Q: What surface does the nanobody cover on this target, a bacterial iron-sulfur cluster assembly protein?

The target sequence is: MSESISREEVLETLKKVRHPEIARTLVELGMIRDVEVDGGTVTVTMALPFPTVPIQDYLAQIVIDAVSESSDELKVKVEFVEMTPEEKANFFKMAREGWIGPI

The starting nanobody is: QVQLVESGGGLVQAGGSLRLSCAASGSTSSISRSGWYRQAPGKERELVAAIGLNYGLLYYADSVKGRFTISRDNAKNTVYLQMNSLKPEDTAVYYCAAREFLQRPNYWGQGTQVTVSS

A model of the two together, with the target as the first chain:
Amino acid sequence: MSESISREEVLETLKKVRHPEIARTLVELGMIRDVEVDGGTVTVTMALPFPTVPIQDYLAQIVIDAVSESSDELKVKVEFVEMTPEEKANFFKMAREGWIGPI
Amino acid sequence: QVQLVESGGGLVQAGGSLRLSCAASGSTSSISRSGWYRQAPGKERELVAAIGLNYGLLYYADSVKGRFTISRDNAKNTVYLQMNSLKPEDTAVYYCAAREFLQRPNYWGQGTQVTVSS
């Protein structure tokens, strides 16, 4: 079987990944900026509303787990960038609507 | 373990203000959500306000919107509830609560009494 996966297959997989605290997918929140596939390596660029977020390593792991489900041989990397002001405004509009609060 | 201690309750005339504090101690770095519940005699406990600590998301019950403000001082591990334009209907025991990220049991304070006289 081919060890590579297409960019489109990765994107389709990521459309299903939900945020752990917000009733939206990561894609709906604008948190998936880009996907690059180079041989057996998949690099996912995630956009965050702040330069760092306390749960960003957890978010990276759920993305890695989702993409790796199709093949144990893939190398999956996650990189982070900060959202633009427009993207951040949209993120917070959706996050307020979908927040799985409270305590 | 996390311990929560409320302060700031008391007796106040209608139209007045109070500020409740909830100081957290212990392994507080894992707390992802904090909030305030209240319970009046003969009524079910209700969520009043909550704050998400990952993104700063806020929640308010309809009955307190525009009058109450929840906030957090990260350096002090303290969550506040500013209560303005208080009404007799706000009379209750107010409980601070917190939850760790993805963890089930909430931590609760022992409560602080707020009494609003007409």
């Amino acid at each position: 079987m081919s060890e590579s996966i297409s960019r489109e297959e990765v994107l389709e997989t990521l459309k299903k990944v939900r945020h752990p605290e917000i009733a939206r997918t990561l894609v709906e929140l604008g948190m998936i900026r880009d996907v690059e596939v180079d041989g057996g390596t998949v690099t996912v660029t995630m956009a965050l509303p702040f330069p760092t977020v306390p749960i960003q390593d957890y978010l990276a792991q759920i993305v890695i787990d989702a993409v790796s489900e199709s093949s144990d041989e893939l190398k999956v990397k996650v990189e982070f960038v900060e959202m633009t002001p427009e993207e951040k405004a949209n993120f917070f509009k959706m996050a307020r609507e979908g927040w799985i609060g409270p305590i | 373990q996390v311990q929560l201690v409320e302060s700031g309750g008391g007796l106040v005339q209608a139209g007045g203000s109070l500020r409740l504090s909830c100081a957290a101690s212990g392994s507080t770095s894992s707390i992802s959500r904090s909030g305030w519940y209240r319970q009046a005699p003969g009524k079910e406990r209700e969520l009043v306000a909550a704050i998400g600590l990952n993104y700063g998301l806020l929640y308010y019950a309809d009955s307190v919107k525009g009058r109450f403000t929840i906030s957090r001082d990260n350096a002090k591990n303290t969550v506040y509830l500013q209560m303005n334009s208080l009404k007799p209907e706000d009379t209750a025991v107010y409980y601070c609560a917190a939850r760790e990220f993805l963890q089930r049991p909430n931590y609760w304070g022992q409560g602080t009494q707020v009494t609003v006289s007409s």

A: It covers a largely hydrophobic patch made of the target's loops around His19 and Phe50, helical residues Tyr58, Phe91, Phe92 and Ala95, and the tail from Trp99 to Ile103. Target Glu21 brings a negative charge to the site. Numbering is sequential along each chain, with no antibody scheme applied. Every structure here, like every gain, loss or tie, is computed rather than measured.

Q: The starting design serves as the parent sequence until another outperforms it. What happens in the first round, with A50I, N54M and R99V?

A: The variant is a far poorer predicted binder and is dropped. In the parent, binder Ala50 touches target Trp99, binder Arg99 lies against target Ile103, and binder Asn54 hydrogen-bonds to target Glu21. Methionine cannot replace that bond, which may matter, but the variant has no reliable placement and the three effects cannot be separated.

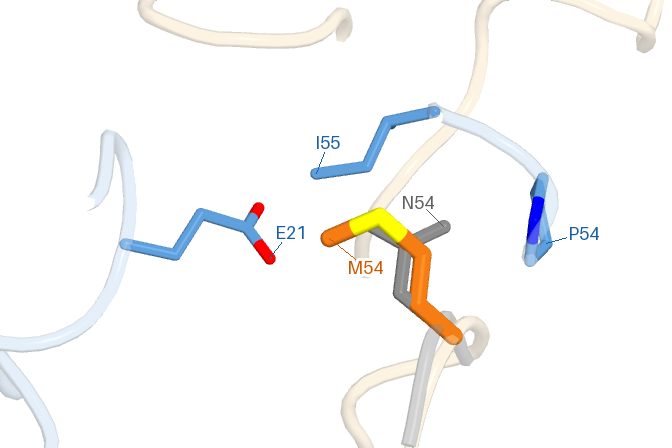
N54M near target Glu21, Pro54 and Ile55, with the old side chain gray, the new one orange and target residues blue. The close-ups each come from a single predicted structure, whose polar contacts are dashed; the text counts only contacts that most of the models share.

Q: What about G52I, L57G and Y59F, all in CDR2?

A: This is a much poorer predicted binder, with no dependable docking. Binder Leu57 normally covers target Phe92, Ala95 and Trp99, and glycine removes that hydrophobic side chain. Binder Gly52 and Tyr59 only graze the same tryptophan. Lost packing at 57 or crowding at 52 could each contribute.

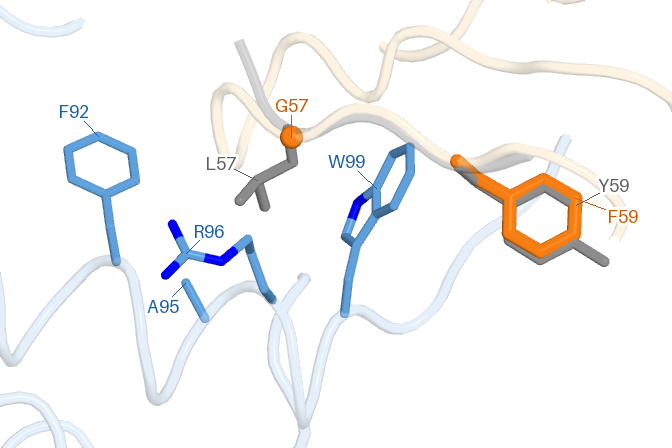
L57G and Y59F overlaid on the parent's pose, with target Phe92, Ala95, Arg96 and Trp99.

Q: How does S34M in CDR1 fare?

A: It is a comparable predicted binder and is not adopted. Serine and methionine alike only brush target Ile103, so the longer side chain seems to find little to hold. Binder Ala50 also loses its contact with target Trp99.

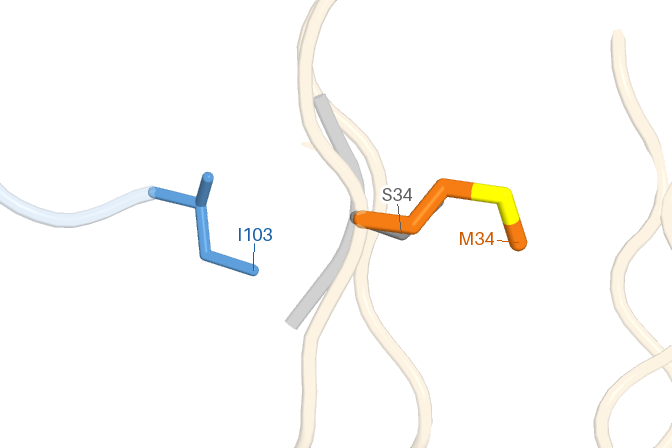
S34M beside target Ile103.

Q: And Q103E in CDR3?

A: Predicted binding is essentially unchanged, so the parent stays. Neither glutamine nor glutamate keeps a contact with the target, which probably explains why the charge is tolerated. Neighboring binder Leu102 trades target Tyr58 for Pro20.

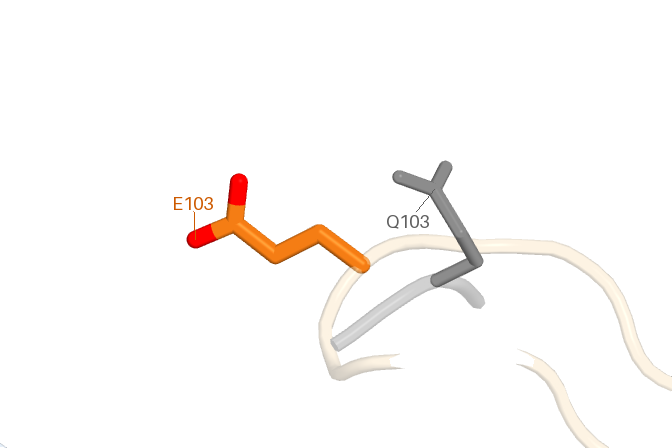
Q103E with the old binder overlaid on the new pose and no target residue close enough to draw.

Q: What does F101L do?

A: The result is an equivalent predicted binder, and the mutation is set aside. Binder Phe101 in CDR3 rests against target Pro20, Glu21, Ile55 and Tyr58, and leucine keeps all but Ile55. Binder Leu102 picks up target Pro20, while binder Ala50 loses target Trp99. A smaller hydrophobic group apparently suffices at 101.

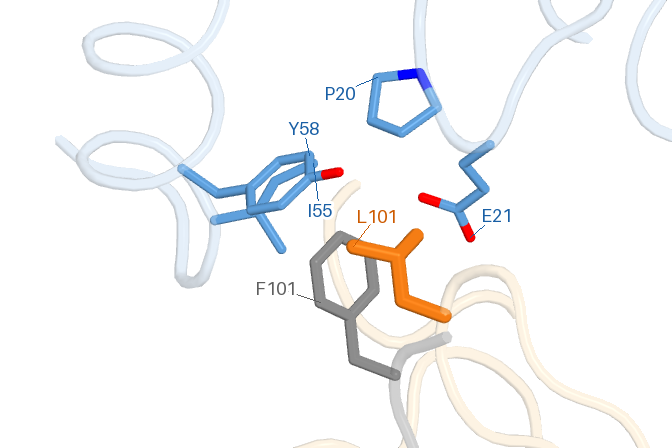
F101L among target Pro20, Glu21, Ile55 and Tyr58.

Q: What comes of A50V?

A: It is neither a better nor a poorer predicted binder, and alanine stays. Valine at this CDR2 position touches target Ile103 instead of Trp99, while binder Arg99 lets go of that isoleucine. The contacts appear to be rearranged without net gain.

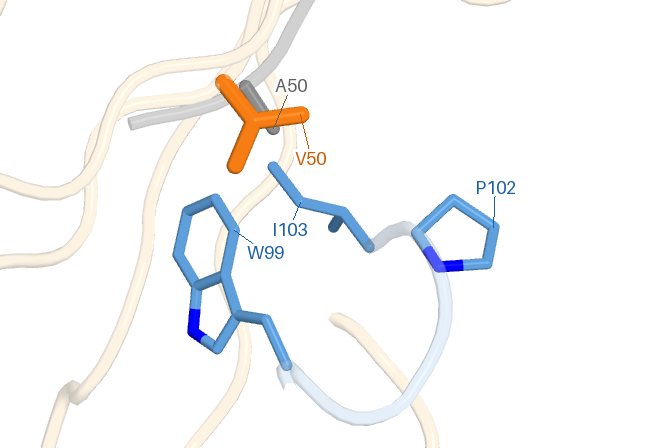
A50V beside target Trp99, Pro102 and Ile103.

Q: Suppose G52L, L57W and L102F come together?

A: They make a far poorer predicted binder, which is discarded. All three add bulk: binder position 52 borders target Trp99, 57 already meets target Phe92, Ala95 and Trp99, and 102 meets target Tyr58. Crowding is plausible, but without a trustworthy model of the complex it cannot be located.

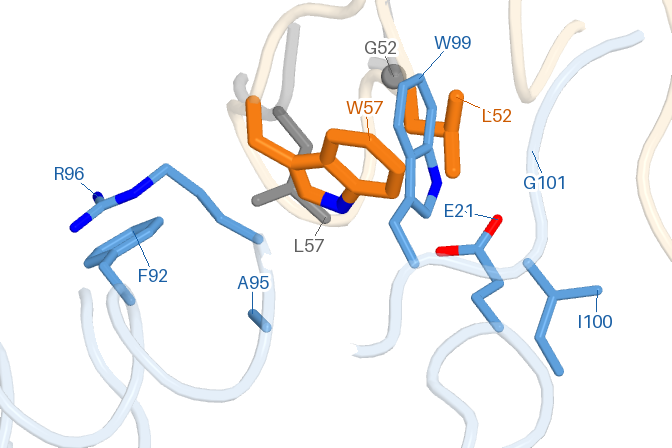
L57W and G52L overlaid on the parent's pose, with target Glu21, Phe92, Ala95, Arg96 and Trp99 through Gly101.

Q: What about Y55Q alone?

A: This mutation gives a much poorer predicted binder and is rejected. Binder Tyr55 in CDR2 sits in a pocket lined by target Ile22, Pro49, Phe50, Val53, Phe91 and Phe92, and hydrogen-bonds to target His19. Glutamine can form hydrogen bonds but lacks the broad aromatic face that seems to suit this lining. The variant finds no convincing position on the target.

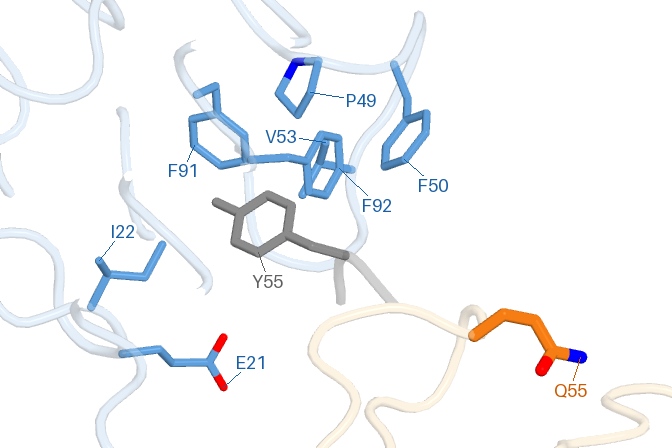
Y55Q overlaid on the parent's pose, with target Glu21, Ile22, Pro49, Phe50, Val53, Phe91 and Phe92.

Q: And G52H, Y55E and L58Y?

A: A far poorer predicted binder results, with an uncertain placement, and the parent stands. Glutamate replaces the tyrosine ring with a charge that would be costly to bury in the pocket. Binder Gly52 and Leu58, both at the fringe of target Trp99, also grow, so their share is unknown.

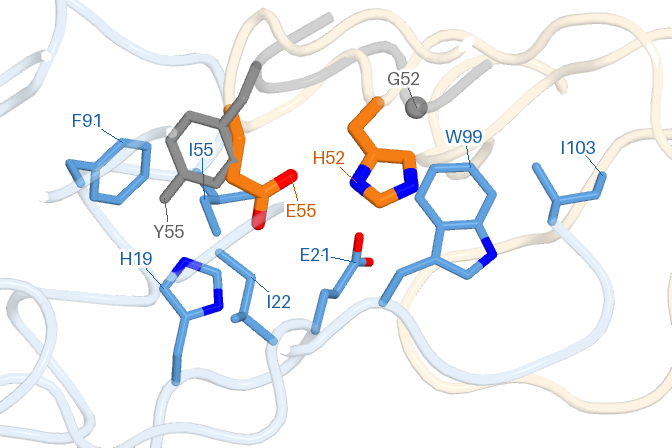
Y55E and G52H with target His19, Glu21, Ile22, Ile55, Phe91, Trp99 and Ile103.

Q: How does E100L in CDR3 turn out?

A: It is a better predicted binder and becomes the parent sequence. Neither residue has a lasting contact with the target, so the contacts do not explain the gain. Removing a negative charge might help near an acidic target, or the loop might settle differently, but both ideas are conjecture.

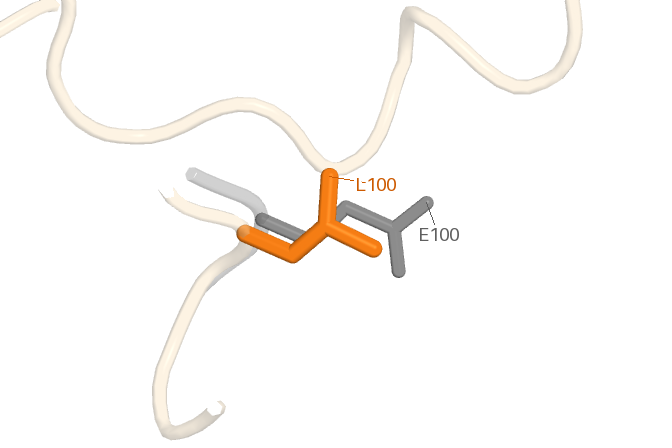
E100L, with no target residue close enough to draw.

Q: On that parent, what do G52M, N54K and Y55H do?

A: The combination is a much poorer predicted binder and is dropped, with no credible docking. Lysine could in principle pair with target Glu21 in place of binder Asn54's hydrogen bond. However, histidine is smaller and more polar than the pocket's tyrosine, and methionine adds bulk beside target Trp99. No single cause is isolated.

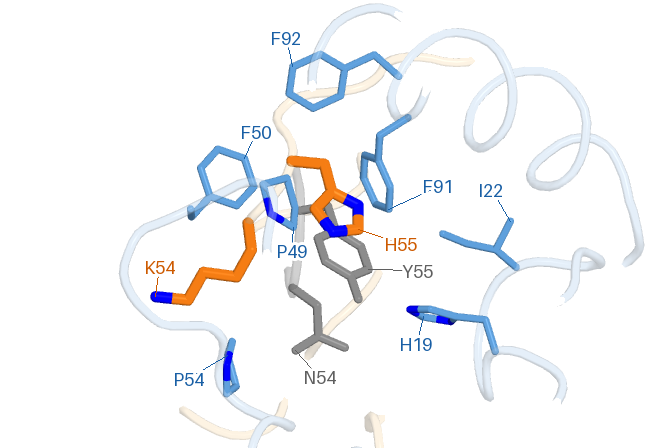
Y55H and N54K with target His19, Ile22, Pro49, Phe50, Pro54, Phe91 and Phe92.

Q: What happens with Y55I?

A: It is a far poorer predicted binder, so tyrosine remains. Isoleucine touches target Ile22 and Trp99 but loses the His19 hydrogen bond and the rest of the pocket. A new packing contact between binder Asn54 and target Glu21 does not compensate. Hydrophobicity alone seems insufficient without tyrosine's reach, flat ring and hydroxyl.

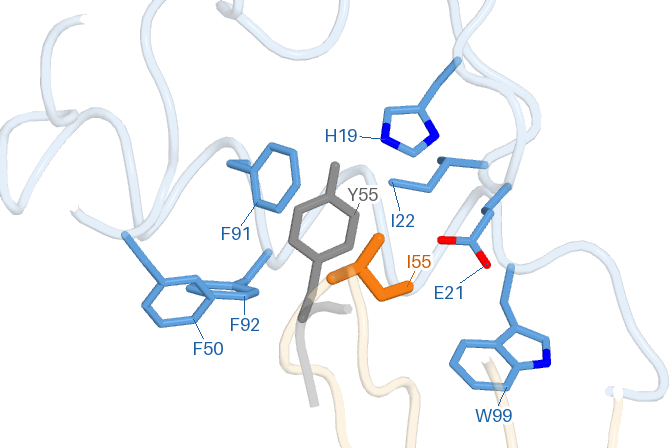
Y55I with target His19, Glu21, Ile22, Phe50, Phe91, Phe92 and Trp99.

Q: And Y55D, L57I and R99K?

A: These yield a much poorer predicted binder and are not kept. Binder Asp55 retains only target Phe91 from the pocket and puts its negative charge near target Glu21. Binder Ile57 keeps target Ala95 and Trp99 but loses Phe92. Binder Lys99 gains a salt bridge to target Glu21 while still touching Ile103, yet that is evidently not enough. The other substitutions at 55 make the missing tyrosine a likely cause.

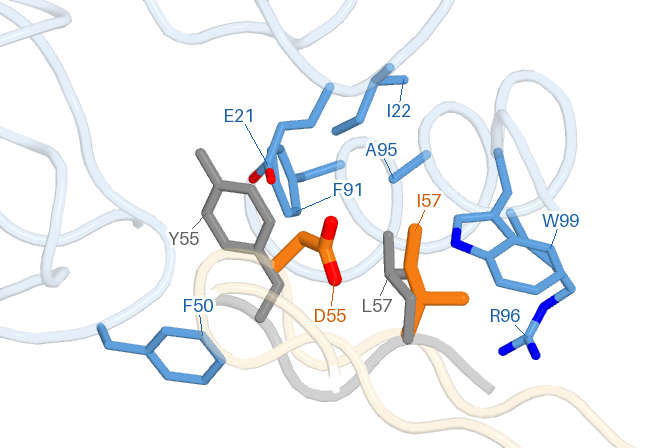
Y55D and L57I with target Glu21, Ile22, Phe50, Phe91, Ala95, Arg96 and Trp99.

Q: What is the effect of A50K?

A: Lysine makes this a better predicted binder, and it joins E100L in the parent sequence. Where alanine touches only target Trp99, lysine lies along both Trp99 and Ile103 and hydrogen-bonds to the target backbone at Ile100 and Gly101. Its long hydrocarbon stem and amino tip seem well matched to a tail offering greasy side chains and exposed carbonyls. Valine has neither that reach nor that tip.

Elsewhere, binder Leu57 gains target Ile22, and binder Arg99 bonds to the backbone of target Ile103. Binder Arg33 gives up its bond to target Ile100, and binder Ala97 and Asn106 lose contact with target Ile103.

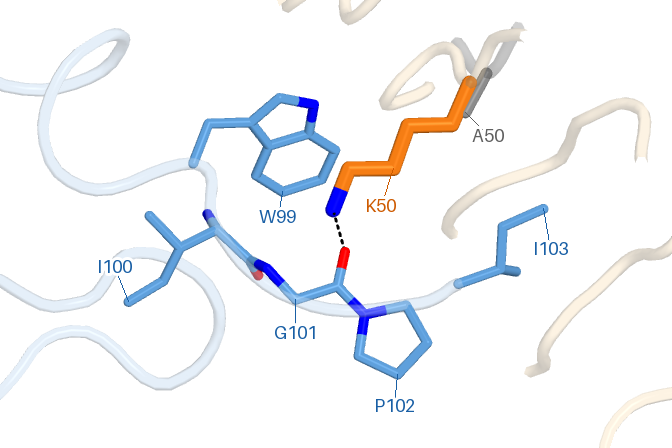
A50K beside the target stretch from Trp99 to Ile103.

Q: What do R33Q, S34M and L53I bring?

A: Together they give a better predicted binder, and all three are carried forward. Binder Gln33 in CDR1 touches target Trp99 and Ile103, as arginine does. Binder Met34 only skims target Ile103, and position 53 stays clear of the target. Binder Asn106 regains contact with target Ile103 and bonds to its backbone, while backbone bonds from binder Lys50 to target Ile100 and binder Arg99 to target Ile103 disappear. These exchanges do not clearly explain the gain. S34M alone is neutral on the starting design, and no mutation here can be credited individually.

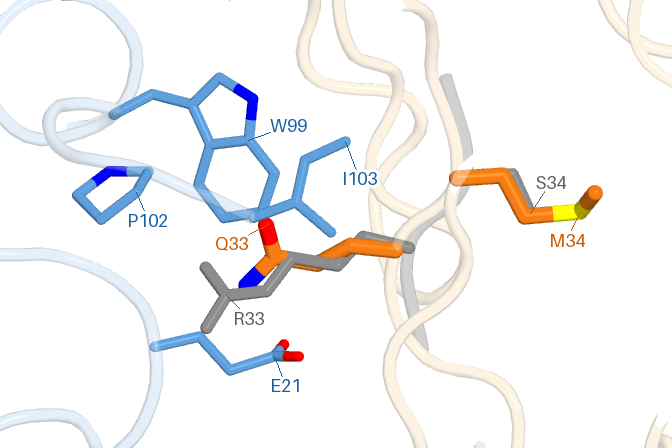
R33Q and S34M with target Glu21, Trp99, Pro102 and Ile103.

Q: How about K50M, G52F and F101L?

A: That variant is a far poorer predicted binder, lacks a reliable placement and is discarded. Methionine cannot make binder Lys50's bond to the backbone of target Gly101, and phenylalanine at 52 may crowd target Trp99. Since F101L alone is tolerated on the starting design, suspicion falls mainly on the other two.

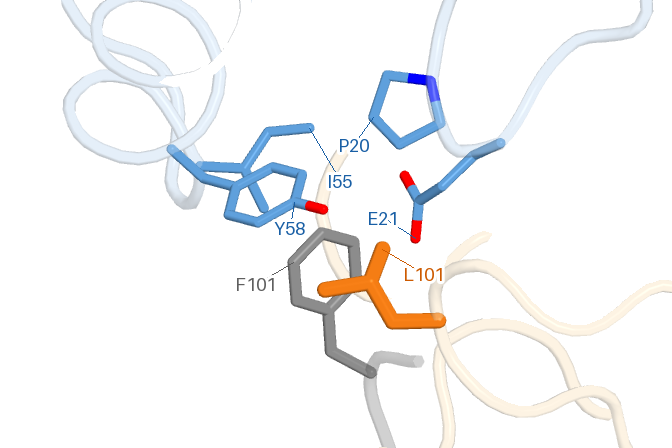
F101L with target Pro20, Glu21, Ile55 and Tyr58.

Q: And G52P, Y55A and Y59L?

A: The parent stays, as this is a much poorer predicted binder with no well-defined docking. Alanine at binder 55 would leave the target's pocket largely empty. Proline could also distort CDR2, while position 59 has only a glancing contact with target Trp99 to lose. Their separate effects are unresolved.

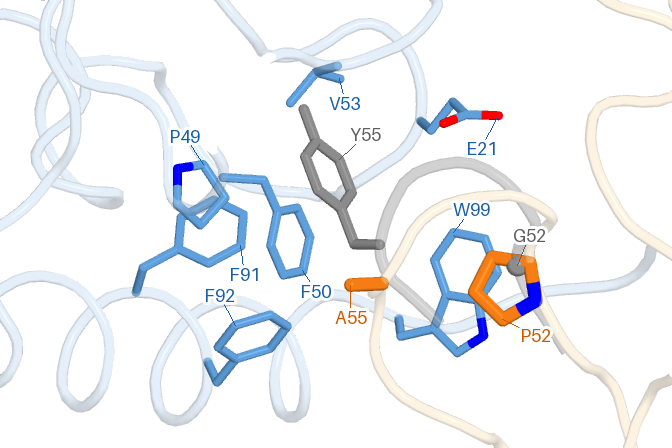
Y55A and G52P overlaid on the parent's pose, with target Glu21, Pro49, Phe50, Val53, Phe91, Phe92 and Trp99.

Q: What does L57Q do?

A: Glutamine makes it a poorer predicted binder, so leucine is retained. In this parent, binder Leu57 contacts target Ile22, Phe92, Ala95, Arg96 and Trp99. Glutamine keeps only Trp99, including a hydrogen bond from the binder's backbone. That bond survives, so the decline probably reflects lost hydrophobic packing.

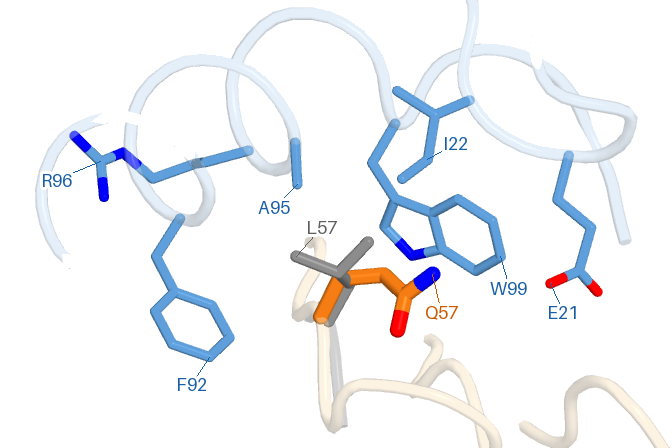
L57Q with target Glu21, Ile22, Phe92, Ala95, Arg96 and Trp99.

Q: Which design comes out best overall?

A: The one carrying R33Q, S34M, A50K, L53I and E100L. It is a far better predicted binder than the start, and its interface is modelled with confidence.

Its sequence is: QVQLVESGGGLVQAGGSLRLSCAASGSTSSISQMGWYRQAPGKERELVAKIGINYGLLYYADSVKGRFTISRDNAKNTVYLQMNSLKPEDTAVYYCAARLFLQRPNYWGQGTQVTVSS

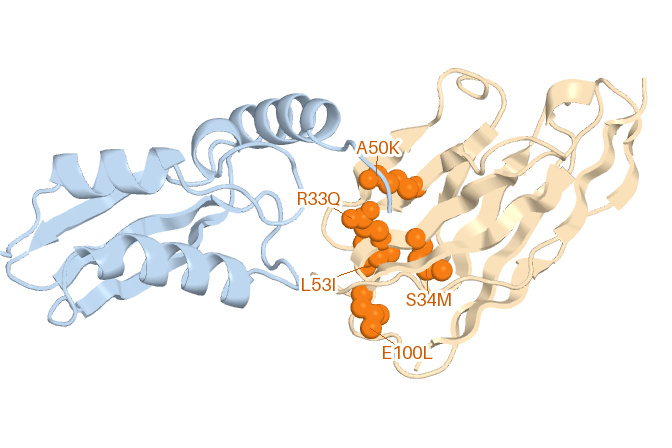
The final complex, with the target pale blue, the binder pale orange and side chains that differ from the start shown as orange spheres.

Q: What does this target want from a binder?

A: The predictions favor tyrosine at binder 55, filling the hydrophobic pocket and bonding to target His19, and leucine at 57, covering target Phe92, Ala95 and Trp99. At 50 they favor lysine, which reaches both the side chains and the backbone of the target's tail. Binder Gln33, Tyr37, Leu47, Arg99 and Asn106 also surround target Ile103, and binder Ser32 and Asn54 hydrogen-bond to target Glu21, although their individual worth is untested. In CDR3, either phenylalanine or leucine serves at 101, and leucine is preferred to glutamate at 100 despite making no steady contact.

The predictions argue against smaller or charged replacements for binder Tyr55 and against polar glutamine at 57. Binder Gly52 also looks safest left alone: every variant replacing it is a far poorer predicted binder, though always with other mutations present.